Scientist: A single tryptophan lies within this site, on a helix of a RimJ/RimL family N-acetyltransferase from Streptosporangiales. We start from a 63-residue minibinder.

Target: MVLIAHLETRQVALQPAEAADGLSFYQLLLRLGLHSLPSMESFLKSFEERPETLAAVFAIRLRENGELLGFGSLQERDRAGHIQVGLFMETERVRRGVGAEAMMLLVNYAFAVWPELRKVYFLTTDASLPRFGSALLATPREASLPAHVFFRGRLWDLHFYAVGRGEWERVGARLLGRLAGVAGV

Starting binder: MLTLSEFKRLARRLFKKYGIDDEDLDFFMEFLERIFEEPGDDDEITYEEFEFLFRIFLAFLNF

The two are predicted to dock like this:
Amino acid sequence: MVLIAHLETRQVALQPAEAADGLSFYQLLLRLGLHSLPSMESFLKSFEERPETLAAVFAIRLRENGELLGFGSLQERDRAGHIQVGLFMETERVRRGVGAEAMMLLVNYAFAVWPELRKVYFLTTDASLPRFGSALLATPREASLPAHVFFRGRLWDLHFYAVGRGEWERVGARLLGRLAGVAGV
Amino acid sequence: MLTLSEFKRLARRLFKKYGIDDEDLDFFMEFLERIFEEPGDDDEITYEEFEFLFRIFLAFLNF
Repeated sequence: MVLIAHLETRQVALQPAEAADGLSFYQLLLRLGLHSLPSMESFLKSFEERPETLAAVFAIRLRENGELLGFGSLQERDRAGHIQVGLFMETERVRRGVGAEAMMLLVNYAFAVWPELRKVYFLTTDASLPRFGSALLATPREASLPAHVFFRGRLWDLHFYAVGRGEWERVGARLLGRLAGVAGV
Repeated sequence: MLTLSEFKRLARRLFKKYGIDDEDLDFFMEFLERIFEEPGDDDEITYEEFEFLFRIFLAFLNF
């Protein structure tokens, strides 16, 4: 199956991030309450230089009005055929479901751009899945590291979820096509 | 294969089971409707597709 590298649905657009976006991204990370951030100066330098470990960064915008919703990253691409996705959005500013669409765009982009990838990981904490972790984790979860991440004054479990290329090609790509309007254009 | 109406009923039962408030359910219903906006010959989705959507949505419910 040949994947199309969609960068937008009807609701959400991914725009490749430029150096000027680094400040907005850092400010978002501060508002999200991450306690282990580097200095702003160090972050901006790293963001501009784009080390190999940072394969792609996108600004995520609402198509309706151009509102910046957050940022998405693809990082730690490995020869073993996996990559990590990061999604950074404030919940009070984003209609729910929009984050899921942004995640689907990022996963699709990874599989479309790097044909050797077999697996996309996303890392979440209990702060993101407080009541539904056990119920939603009935689907395959690759790993959980108890009390692994410290932020917002407490320790959180870190969860590794995987989306495989096979599953994406079987169900994810079709669903994304519906959200992008490709079949109906 | 289930229709949009059947999936909406399933979603209501799942959200009630897990104690998720009605605002979040409304957002999920809108997400489902966006999937069905172009129904054509494939106006149904599979249970596997629904399960995938539900998993993805709930992973970001509190984002």

Colleague: Every structure and outcome here is computed, and none is measured in an assay.

Scientist: Should F52→A go into affinity maturation?

Colleague: No; it is predicted to undermine binding. F52, on the binder's third helix, rests against that tryptophan, W168, and the target's V163, E167, V171 and G172. Alanine yields no reliable pose, probably because a methyl group cannot fill the ring's space. The starting binder remains the working design.

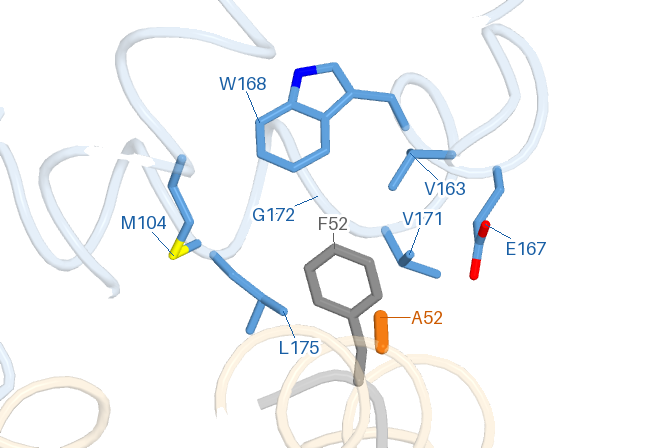
F52→A near the target's W168 and V171, with the old side chain gray, the new one orange and target residues blue. Each close-up shows one of several predicted models, with close polar atoms joined by dashes; the text goes by what most predictions agree on, which may be fewer bonds.

Scientist: Gain, loss or no change from R55→K?

Colleague: No predicted change. On the same helix, lysine preserves arginine's salt bridge to the target's E167 and its packing on T139, so either long, positive side chain seems to serve. Arginine stays.

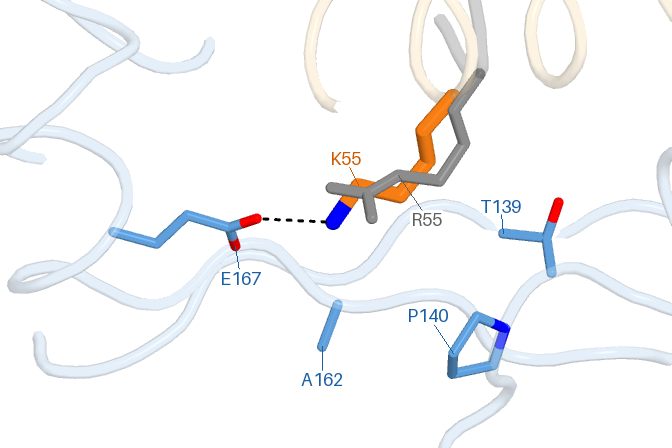
R55→K beside the target's T139 and E167.

Scientist: Is E49→D harmful or helpful?

Colleague: Helpful, the prediction says. This shorter third-helix acid still pairs with the target's R174 and touches L175, but leaves V171. Elsewhere the binder gains packing on the target's M104 and L123 and loses backbone hydrogen bonds to R174 and R178. That trade does not clearly explain the gain. D49 joins the working design.

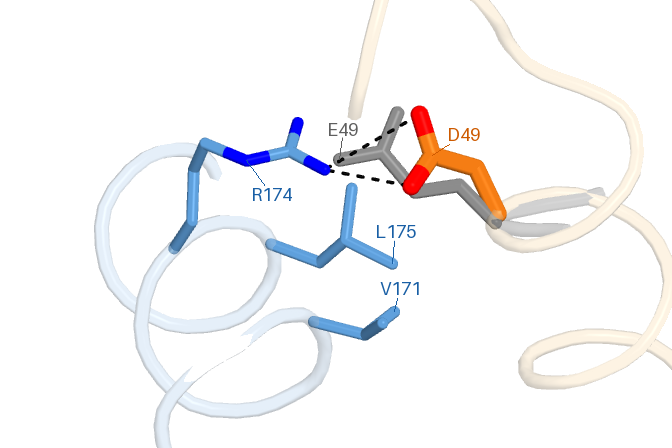
E49→D with the target's V171, R174 and L175.

Scientist: Does A59→F make a better or a worse binder?

Colleague: A better one, as modelled. Alanine, late in the third helix, touches only the target's F122. Phenylalanine also reaches M103, L136 and Y161, apparently filling a hydrophobic hollow. It is carried forward.

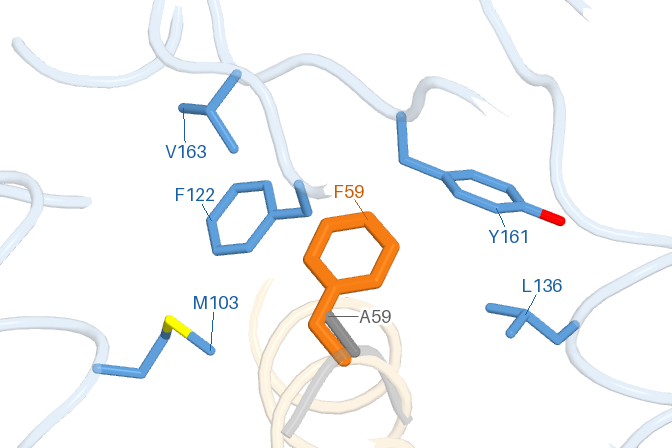
A59→F among the target's M103, F122, L136 and Y161.

Scientist: Does Y18→I/E37→D/E48→I strengthen binding?

Colleague: No, predicted binding gets much weaker. The binder's first-helix Y18 covers the target's S134, A135 and A138, whereas isoleucine reaches only A135. Shortening the binder's second-helix E37 loses its salt bridge to the target's R10, and isoleucine at 48 cannot pair with the target's R170. Any of these may contribute, and all are dropped.

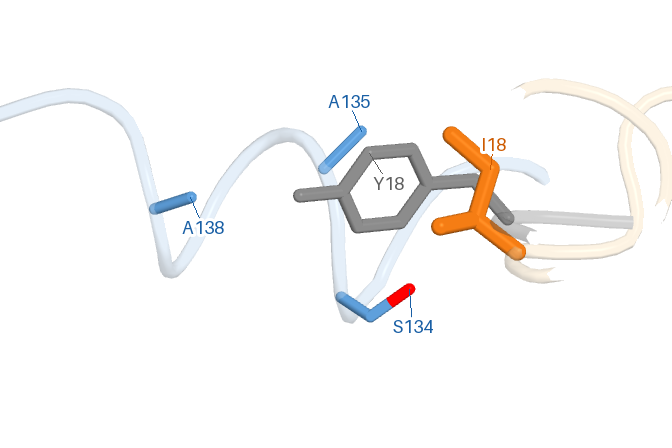
Y18→I against the target's S134, A135 and A138.

Scientist: Is E38→Q/F52→M/R55→T worth taking into maturation?

Colleague: No; it is expected to undermine binding severely. In a binder loop, Q38 still touches the target's R10 but loses the salt bridge, while gaining contact with R178. The binder's M52 stays on the target's W168, trading V163 for L175. The binder's T55, short and neutral, lets go of the target's T139 and E167. Lost charge pairs and the missing ring are all plausible causes.

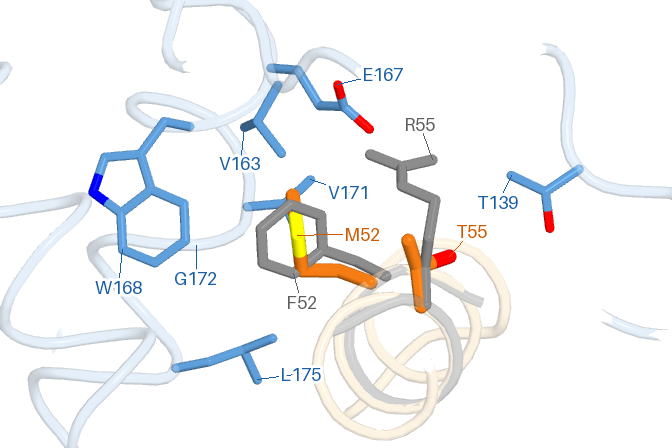
F52→M/R55→T near the target's T139, E167 and W168.

Scientist: Gain, loss or no change from R34→N?

Colleague: No change in the prediction. The binder's second-helix R34 forms a salt bridge with the target's E101 and touches Q11. Asparagine instead hydrogen-bonds to E101 and the backbone of R96, keeping the backbone bond to R10. The exchange looks even, and arginine stays.

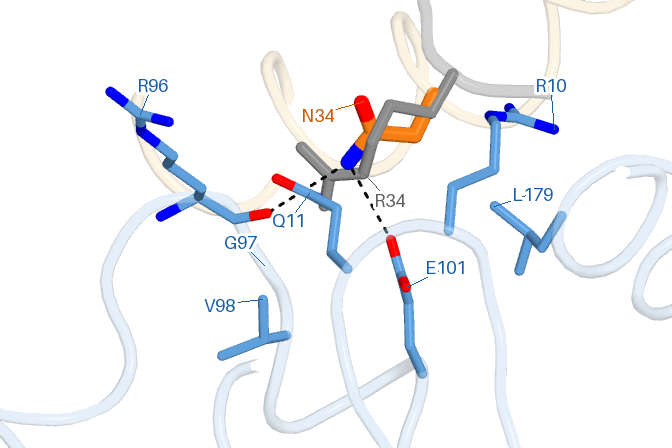
R34→N with the target's R10, R96 and E101.

Scientist: Does F27→D/F60→Y harm or help?

Colleague: It helps, by the prediction. The binder's second-helix F27 lies against the target's R93 and R96. Aspartate suits that positive loop, pairing with R95 and hydrogen-bonding to the backbone of R96, while the binder's E23 and D24 also engage R95. On the binder's third helix, Y60 keeps the ring's packing on the target's L87, G99 and A100 and adds a hydrogen bond to the backbone of V94. Both enter the working design, though their contributions cannot be separated.

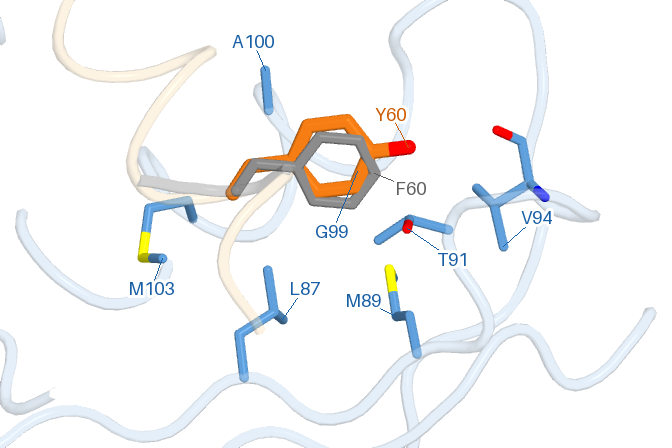
F60→Y near the target's L87, T91, V94 and G99.

Scientist: Is the binder better or worse with L61→M?

Colleague: Neither; its computed binding stays comparable. Leucine, near the end of the third helix, touches the target's F132. Flexible methionine also reaches T91 and R131, with no evident benefit, so leucine remains.

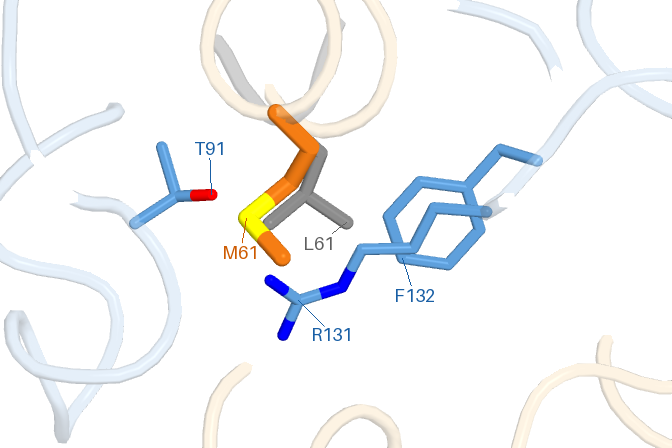
L61→M beside the target's T91, R131 and F132.

Scientist: Does R34→K/Y60→F/F63→Y strengthen binding?

Colleague: No, modelled binding gets weaker. The binder's K34 keeps the salt bridge to the target's E101 but loses the backbone bond to R10. Without a hydroxyl, the binder's F60 cannot hydrogen-bond to the target's V94. At the binder's tip, Y63 touches the target's L87 in place of M103, F122 and L123. The missing hydroxyl may matter, but this candidate does not isolate it. None is kept.

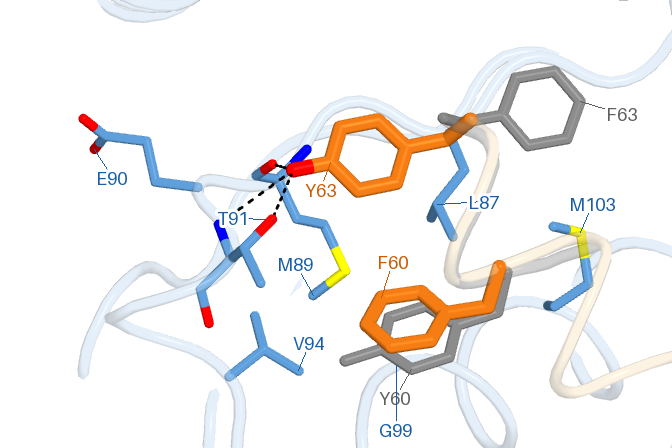
Y60→F/F63→Y near the target's L87, V94 and M103.

Scientist: Should R34→N/D43→A/F59→Y go into maturation?

Colleague: Optional; predicted binding seems unaffected. The binder's N34 again hydrogen-bonds to the target's E101. Alanine at loop position 43 gives up a salt bridge to the target's R174 and only grazes R178. The binder's Y59 packs like phenylalanine on the target's F122, L136 and Y161. The working design stands.

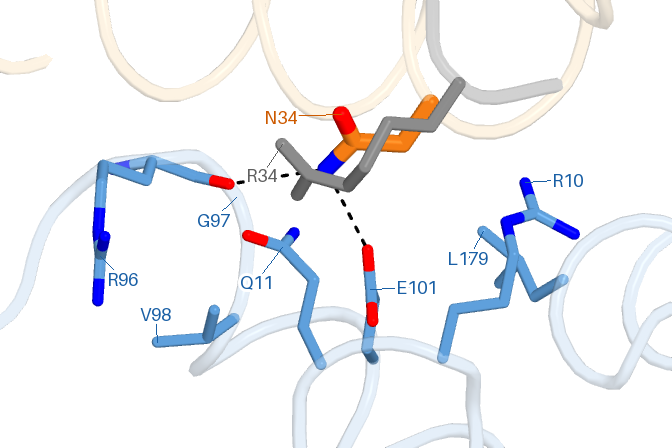
R34→N near the target's R10, R96 and E101.

Scientist: Gain, loss or no change from E38→G/N62→S/F63→Q?

Colleague: A predicted gain. Glycine gives up most of the binder's contact at 38 with the target's R10 and R178, but may let the loop resettle, since neighbouring P39 now meets the target's R178 and G181. The binder's S62 swaps asparagine's hydrogen bonds to the target's T124 and S128 for packing on T124 and F132 and a backbone bond to S128. The binder's Q63 keeps the target's M103, leaves F122 and L123, and adds L87. Salt bridges from the binder's D27 and E30 disappear, so the cause is unclear. All three mutations are carried forward.

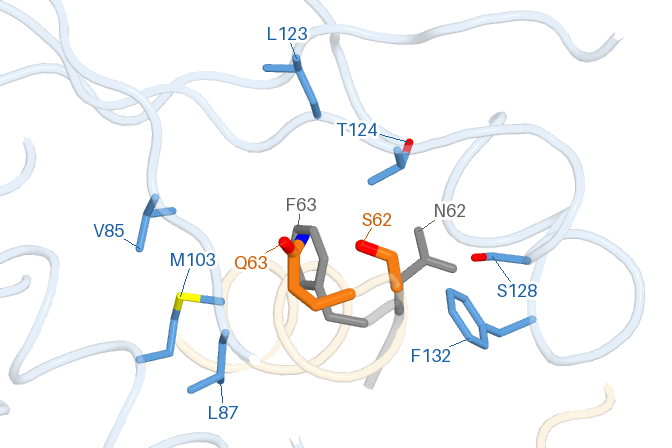
N62→S/F63→Q among the target's L87, M103, T124, S128 and F132.

Scientist: Is Y18→F harmful or helpful?

Colleague: Neither, as computed. Both rings cover the target's S134, A135 and A138, suggesting that the hydroxyl adds little here. Tyrosine stays.

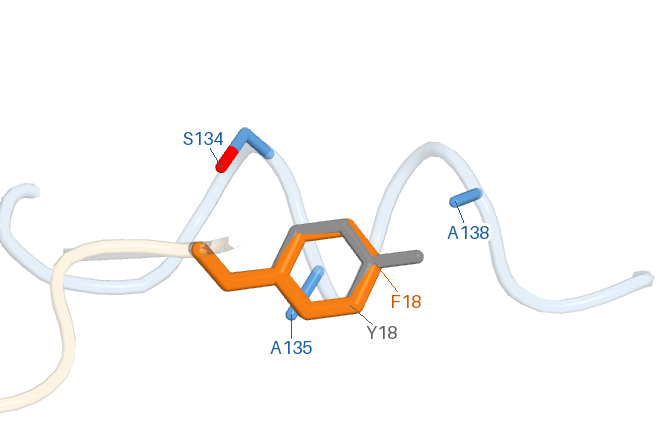
Y18→F against the target's S134, A135 and A138.

Scientist: Does R34→N make this working design better or worse?

Colleague: Neither; predicted binding stays comparable. Here the binder's arginine contacts only the target's R10 and Q11. Asparagine leaves Q11 and adds hydrogen bonds to R96 and E101, yet brings no advantage and is not adopted.

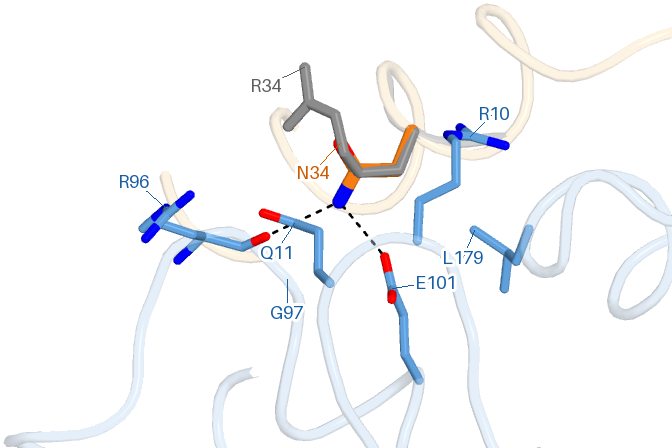
R34→N beside the target's Q11, R96 and E101.

Scientist: Does G40→H strengthen binding?

Colleague: No, expected binding stays about the same. This loop glycine only brushes the target's R178 and A183. Histidine leans on R178, but the binder's P39, D41 and D42 lose their contacts with it, perhaps cancelling any benefit. Glycine stays.

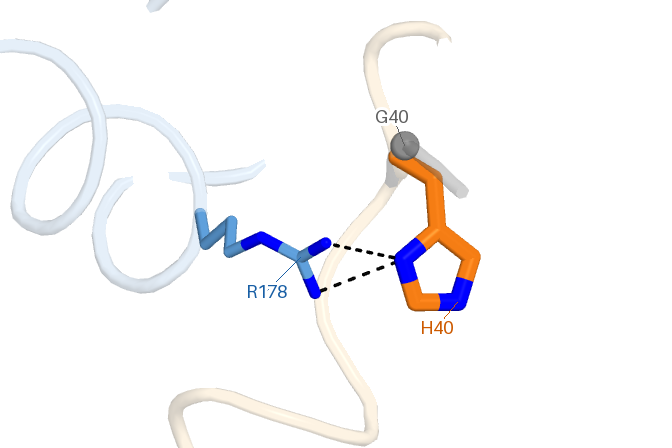
G40→H beside the target's R178.

Scientist: Which design is best overall?

Colleague: The one carrying F27→D/E38→G/E49→D/A59→F/F60→Y/N62→S/F63→Q. It is predicted to bind far better than the start, with a confidently modelled interface.

Final binder: MLTLSEFKRLARRLFKKYGIDDEDLDDFMEFLERIFEGPGDDDEITYEDFEFLFRIFLFYLSQ

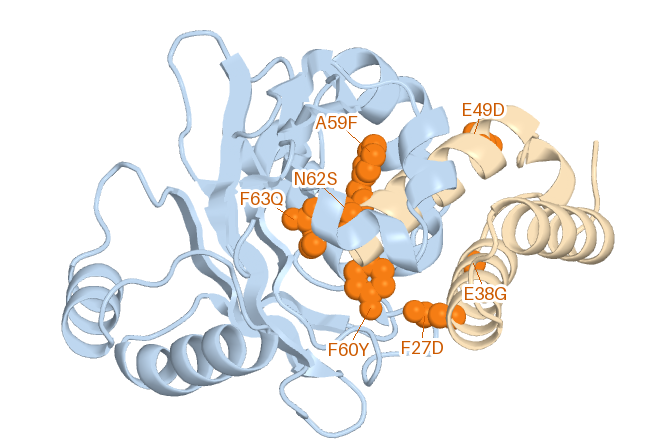
The final complex, with the target pale blue, the binder pale orange and side chains that differ from the start as orange spheres.

Scientist: What does this target want from a binder?

Colleague: The predictions favor aromatic rings along the binder's third helix: F52 against the target's W168, a ring at 59 against the target's F122 and Y161, and probably tyrosine at 60, bonding to the backbone of the target's V94. Either tested ring works at binder position 18.

Around that core, they favor binder acids at 23, 24 and 27 near the target's R95, an acid at 48 facing its R170, aspartate at 49 facing its R174, and arginine or lysine at 55 facing its E167. Support for several of these comes only from contacts or combined mutations. Binder positions 34, 40 and 61 tolerate some change, though added contacts there bring no predicted gain. Avoid alanine at 52, and be wary of removing rings and salt bridges together.